Side-chain changes in a minibinder for a Spirochaetia TIM barrel protein

The target is a xylose isomerase-like TIM barrel domain-containing protein from Spirochaetia: MKESIHNYCNLGIVLSMAYPSCIKSEEEYRCCLKTILTDPFFNVVELGSLPFASLKQAVPTMVETAHCTSTFSGHSLLFSRKLNINSLDESERALAVSALKEGIDEAYELGCSEFQFLSRSYEPGKEQAYLNALIASTKEICAYAKSKGSMPVVLEVFDHTIDKKSLLGPASLVKEYAQAVCSEYDNFGIMIDCSHIPMIGETIDEAVDPIIPYIRHVHVGNTLISDPANPSYGDLHPRFGYPGSENDTEYLASFLQKMKDIGYLAEGSSNILSFEVKPQAGEDADLVVANAKRTLLSAWRCVL

The starting design is a 75-residue minibinder: MTPQEEFARLLREFLDEQERSRQAGSPSGSKEANEYIFEQFIIQFYREYGAGLTEAEFAALFDEGVAELEAFQRR

Predicted starting complex, target first:
Amino acid sequence: MKESIHNYCNLGIVLSMAYPSCIKSEEEYRCCLKTILTDPFFNVVELGSLPFASLKQAVPTMVETAHCTSTFSGHSLLFSRKLNINSLDESERALAVSALKEGIDEAYELGCSEFQFLSRSYEPGKEQAYLNALIASTKEICAYAKSKGSMPVVLEVFDHTIDKKSLLGPASLVKEYAQAVCSEYDNFGIMIDCSHIPMIGETIDEAVDPIIPYIRHVHVGNTLISDPANPSYGDLHPRFGYPGSENDTEYLASFLQKMKDIGYLAEGSSNILSFEVKPQAGEDADLVVANAKRTLLSAWRCVL
Amino acid sequence: MTPQEEFARLLREFLDEQERSRQAGSPSGSKEANEYIFEQFIIQFYREYGAGLTEAEFAALFDEGVAELEAFQRR
């Protein structure tokens, strides 16, 4: 493509992933956030729970002033409380729904344009029962978000057997789930992360084709699954081209080509494409972000 | 007990729990899950004990916690 990728999507980044030090102090959080918001490459900053309550007014003001938007990840609410949003135990499932409602309230307070979550563990052979529980929970969450405002909810597809071992997962289950939720709620969609596709063991076409109508958000990143002994093994989002990792410029170009072919990347589109990248031990965060930008631009040049 | 002493104790409890999760093969014991849970541990610690700490003191505890998590992830 000869035209700027900025004509085809809104580019974003996951703040606390790219700058893990941002939770070290209020000042560091403001500096990391300002670094992203003053970079004209980015239109979107992806957030989570604020580490410092004093930033509650400052963060949405900074985002608005910079003419950016923000999203909110609810993932840590489930992990830190060890809750399964798709539990077959109704008491646990209710607690997980309540935790995500707290996250939705925080996301609205921050002025976020999207709330994100994930599916959790399942028992092999019981996938349909877990899927039905997830559908029920997701409908409750969509209803709650709709009662509070216009912010949509998305589920991020994760690995099925390697790192998080999430129910969703395989594209066939994602399709069934998205059909069931979207038949009742118009404020819902699916998030795809190209770093998770190799972890599921699907091709790009296999992961994307069944769910084309439901894709509302895209992450791009990398994974290392070649060596379980590597410190960066699993869903740890090393920089593109990290030694022994799955995703480089060529893979990203194939993924971008697919996203363009299905109309997710389209001229004048405001659809989000965000980096999920993390400095590995000894790496500089600014160099990792610069690597991601250059890799994306090189991959985009290869898109037809 | 000082906030620094409490941080060291709570950090050890967190890492011990994550080791049990890892040994059990739990999804909650994965490397990325450890990072999410660590982030929330830091946030909750600051909420409970931050009034007794300067920014520099809290930043030093954060650096200690990151170093301990990185060592844990390598084992």

The binder's second helix lies across the site, meeting the target's helical H75, S76, F79 and S80 and charged loop residues such as D163, K164 and D235. Its first helix reaches target K82, while its third covers target I23, K24 and F52. The structures and binding effects described here may be plausible, but all are computed rather than measured.

What happens with E35S, which shortens a second-helix glutamate that forms a salt bridge with target K278?

Prediction: Binding is about the same, and the start remains the running best. Serine hydrogen-bonds to the same lysine, perhaps standing in for the charge pair.

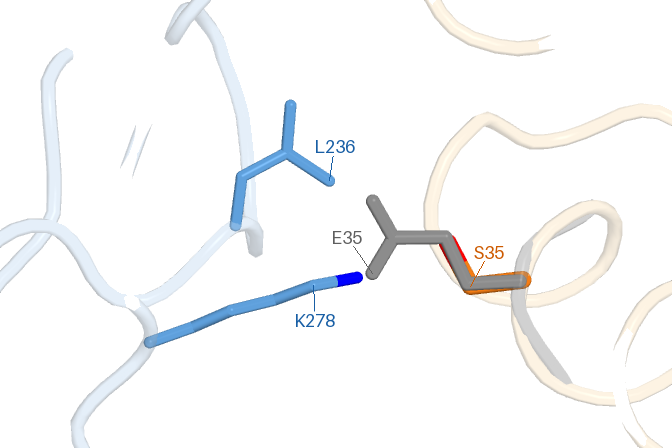
E35S near target L236 and K278, with the old side chain gray, the new one orange and target residues blue. The close-ups each come from a single predicted structure, whose polar contacts are dashed; some don't hold up in repeat predictions, and the text doesn't count them.

How about E35N, which puts an amide in place of that same partner of target K278?

Prediction: No real difference is expected. Asparagine only grazes target L236 and K278, so the salt bridge appears dispensable.

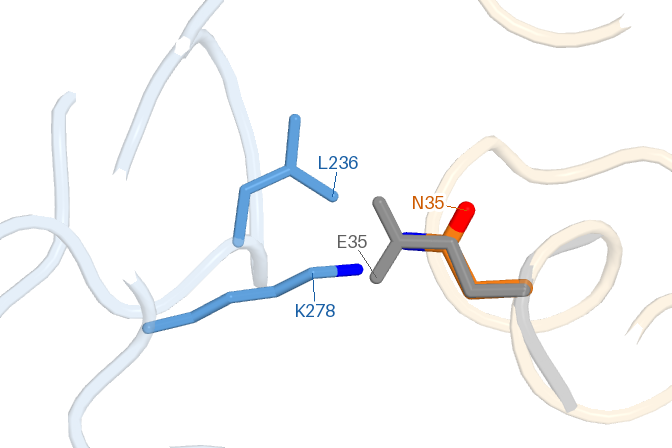
E35N beside target L236 and K278.

In the binder's third helix, F62 rests against target S21, I23 and K24. What does F62Q do?

Prediction: This variant is expected to be a much weaker binder. It has no reliable placement on the target, plausibly because glutamine cannot supply the ring's broad nonpolar surface.

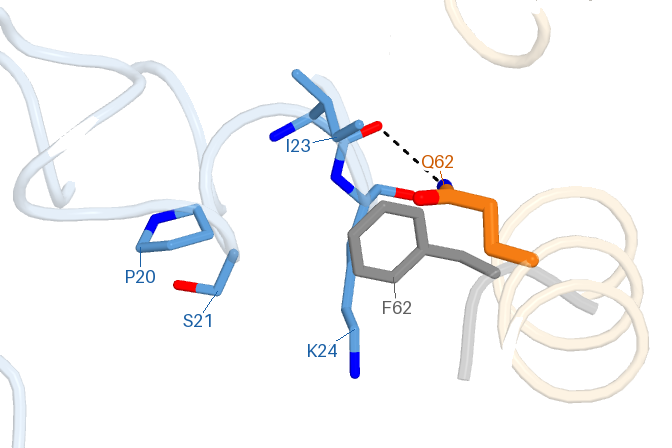
F62Q with target P20, S21, I23 and K24.

What if E32K and I43Y are combined in the second helix? Binder E32 pairs with target K164 and hydrogen-bonds to H237 amid acidic neighbors, while binder I43 touches target P51.

Prediction: The pair is predicted to bind more weakly. Its bound arrangement is uncertain, and the cost cannot be assigned to either change.

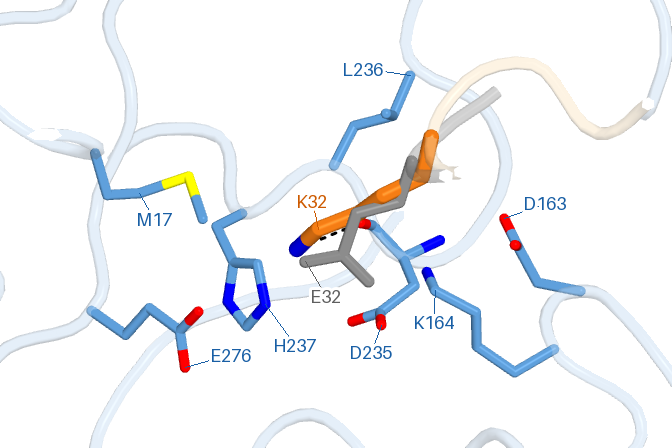
E32K among target D163, K164, D235, H237 and E276.

The binder's loop residue S30 touches and hydrogen-bonds to target D163. How does S30A fare?

Prediction: Modelled binding holds steady. Alanine keeps the contact without the hydrogen bond, suggesting that this bond adds little.

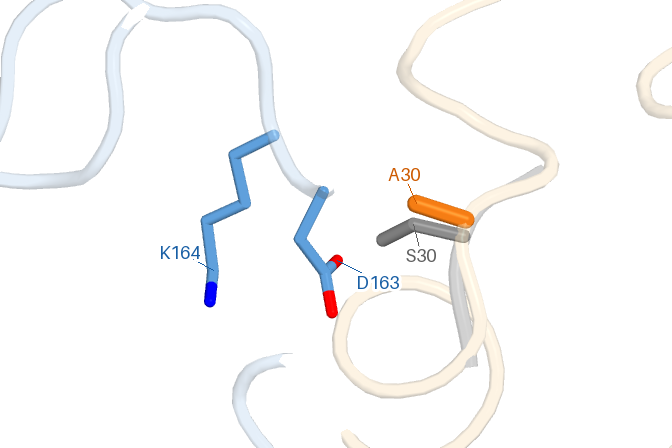
S30A next to target D163 and K164.

Midway along the second helix, binder Y36 lies against target H75, S76 and F79. What follows from Y36V?

Prediction: It should bind about as well. Valine gives up target H75 but still reaches S76 and F79, which may be enough.

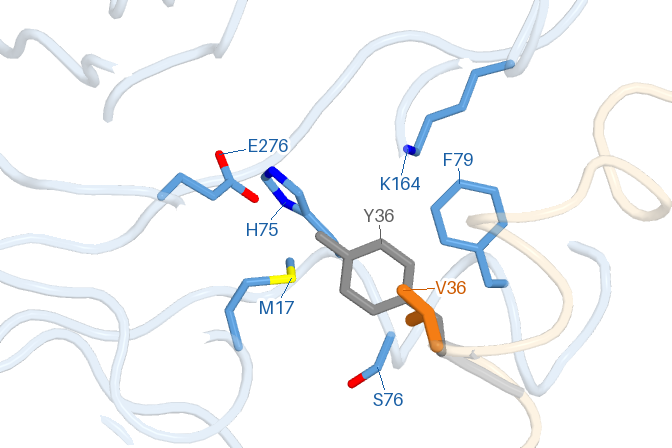
Y36V facing target H75, S76 and F79.

What about E17S with I43V? In the first helix, binder E17 forms a salt bridge with target K82, and in the second, I43 sits against target P51.

Prediction: This variant is predicted to bind much more tightly and becomes the running best. Serine hydrogen-bonds to target K82, and valine touches both S49 and P51. Nearby, binder Q40 gains a hydrogen bond to target S49, binder Y46 reaches target P51, and binder R47 forms a salt bridge with target E106. The smaller valine may let the helix settle closer, though neither change is tested alone.

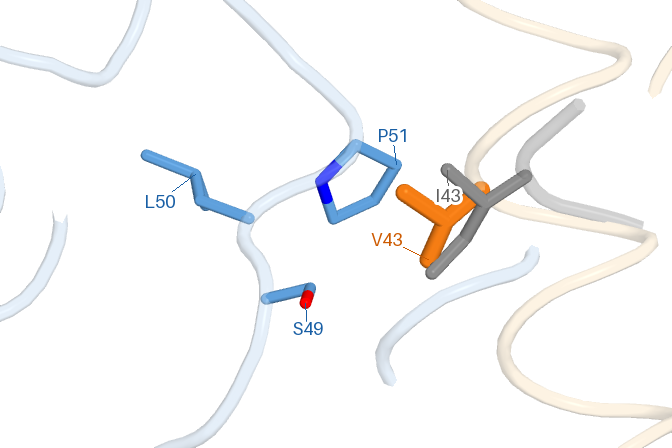
I43V against target S49, L50 and P51.

Binder S17 now hydrogen-bonds to target K82. What does S17W bring?

Prediction: A much weaker binder is expected. Tryptophan leans on the lysine without the hydrogen bond, and binder V43 and Y46 lose their new contacts. Its bulk probably shifts how the binder sits.

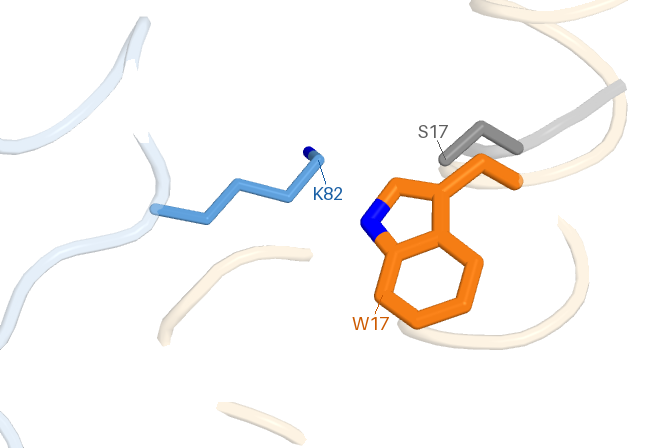
S17W beside target K82.

How do Y36S and E55R behave together? Binder Y36 currently touches target H75, S76, F79 and K164, and third-helix E55 touches target S25.

Prediction: The variant is predicted to bind far more weakly, with no dependable bound structure. Serine may lack the nonpolar surface that valine preserved, but the charge reversal could also be responsible.

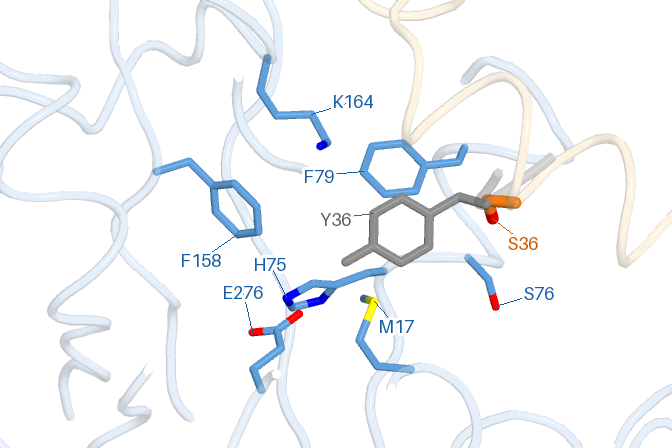
Y36S with target H75, S76, F79 and K164.

What comes of A33M plus R47E, near opposite ends of the second helix? Binder A33 contacts target F79, while binder R47 bonds to the backbone of target L50 and pairs with E106.

Prediction: This is expected to be a far weaker binder, and its position on the target is unresolved. Crowding by methionine and repulsion between glutamates are both possible causes.

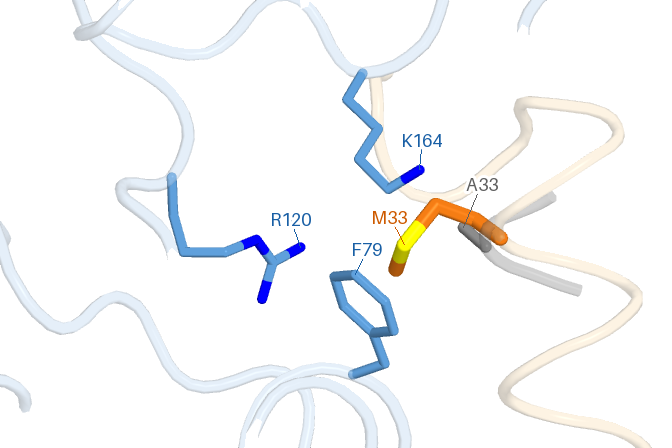
A33M near target F79, R120 and K164.

In the binder's loop, P27 nestles against target K164 and K165. What is the effect of P27W?

Prediction: It is predicted to bind much more weakly. Tryptophan reaches target F79, D163 and K164 and hydrogen-bonds to D163, but binder S28 loses its bond to target R120, and binder S30 loses target D163 entirely. Replacing the rigid proline with a large ring likely distorts the loop.

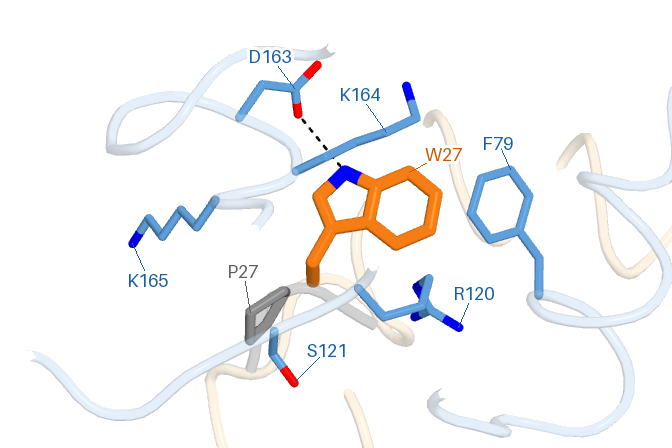
P27W among target F79, R120, D163, K164 and K165.

What happens with I37A, where a second-helix isoleucine presses on target F79 and S80?

Prediction: The variant is expected to be a stronger binder and takes over as the running best. Alanine keeps the contact with target S80, while binder S17 and S28 add contacts with target K82. Less bulk here may allow a closer fit nearby.

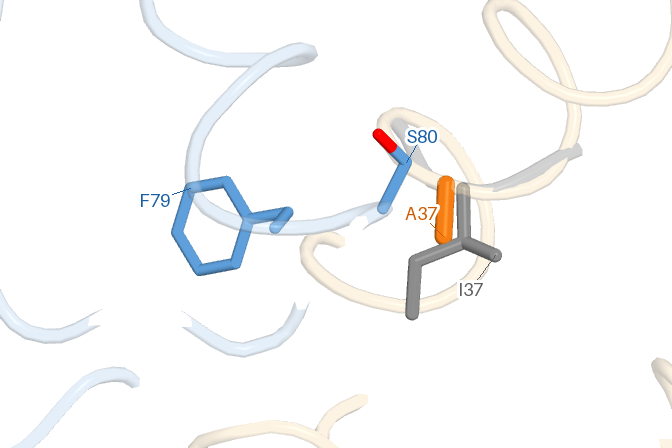
I37A opposite target F79 and S80.

Does Y36F matter, removing the hydroxyl from the ring that meets target H75, S76, F79 and K164?

Prediction: Computed binding is essentially unchanged, so tyrosine stays. Phenylalanine loses only target K164, consistent with nonpolar contact being this position's main job.

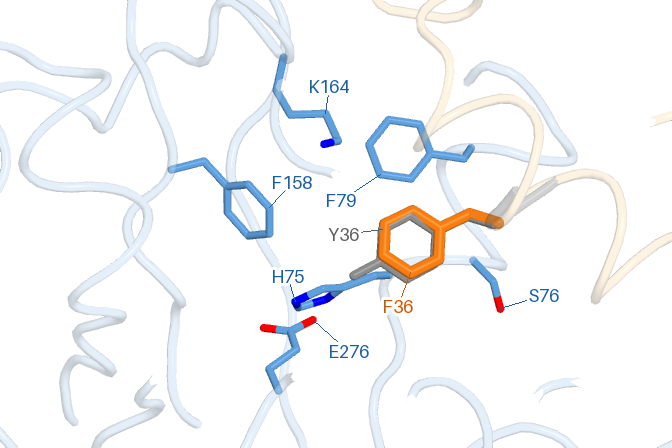
Y36F alongside target H75, S76, F79 and K164.

How about Y46L with R47P, late in the second helix? Binder Y46 covers target P51 and F52, and binder R47 engages target L50, P51 and E106.

Prediction: The combination is predicted to bind far more weakly. Leucine retains both partners, but proline makes no lasting contact, and binder V43 and F58 lose target S49 and F52, respectively. Losing arginine's bonds and straining the helix with proline could explain this, although leucine may contribute.

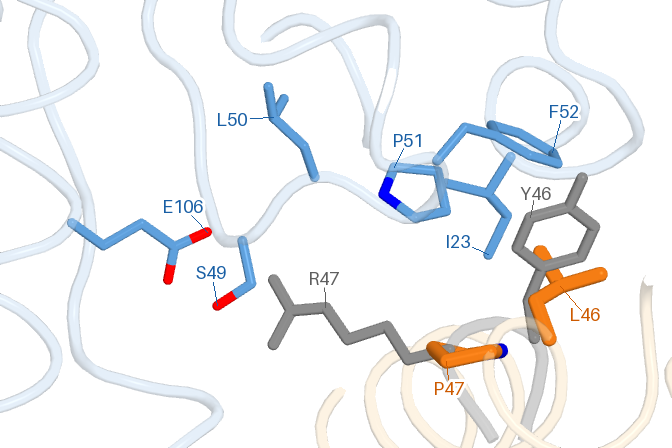
Y46L and R47P with target L50, P51, F52 and E106.

Binder E32 pairs with target K164 and bonds to H237, while lying near the target's acidic D235 and E276. What does E32S do?

Prediction: This variant is predicted to bind more tightly, making it the running best. Serine hydrogen-bonds to target D163 and K164 and still touches D235. A small neutral group probably relieves repulsion while keeping polar contacts.

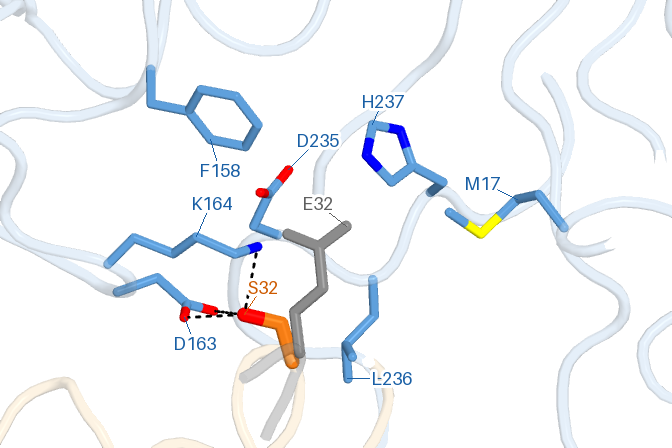
E32S among target D163, K164, D235 and H237.

What if F62Y adds a hydroxyl to the ring lying on target S21, I23 and K24?

Prediction: Expected binding is similar, and phenylalanine stays. Tyrosine keeps those contacts and adds a hydrogen bond to the backbone of target P20, so the ring itself seems to be what counts.

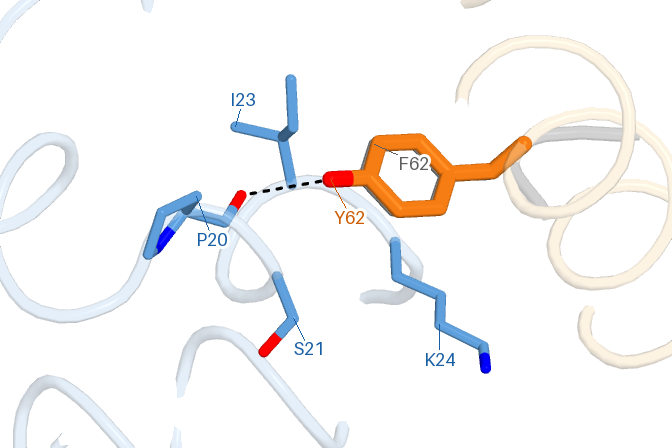
F62Y with target P20, S21, I23 and K24.

How does Y46H fare in place of the tyrosine covering target P51 and F52?

Prediction: It should bind about equally well, and the change is not kept. Histidine touches target F52 and hydrogen-bonds to the backbone of P51, apparently an even trade.

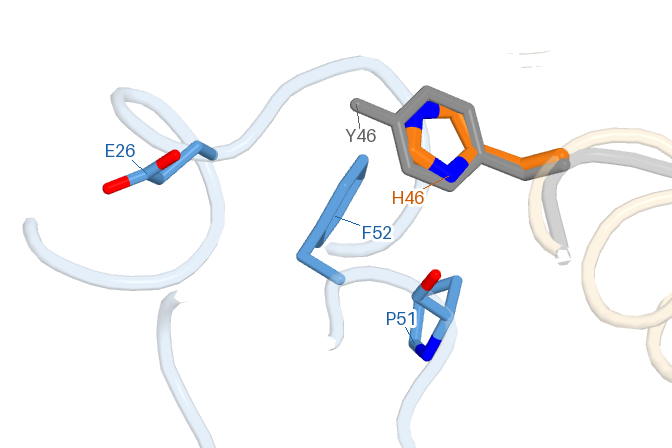
Y46H near target E26, P51 and F52.

The best design overall carries E17S, E32S, I37A and I43V, and is expected to be a much stronger binder than the start: MTPQEEFARLLREFLDSQERSRQAGSPSGSKSANEYAFEQFIVQFYREYGAGLTEAEFAALFDEGVAELEAFQRR

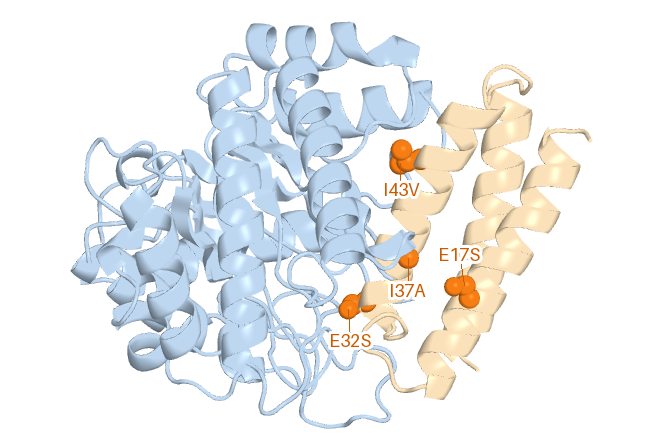
The final complex, with the target pale blue, the binder pale orange and side chains that differ from the start as orange spheres.

For this target, the predictions favor small side chains at several close approaches: neutral serine at binder position 32 beside the target's acidic cluster, alanine at 37 by target F79, and, as a pair, serine at 17 and valine at 43. Larger groups appear to carry the interface around them. Binder position 62 suits an aromatic ring against target I23 and K24, position 36 accepts tyrosine, phenylalanine or valine, and 46 takes tyrosine or histidine. Binder Q40 and R47 supply polar links to target S49, S76 and E106, though neither is tested alone, while positions 30 and 35 tolerate the small replacements tried.

The predictions argue against tryptophan at binder position 17 or 27 and glutamine at 62. They also disfavor E32K with I43Y, Y36S with E55R, and both pairs that remove R47, without showing which member is to blame.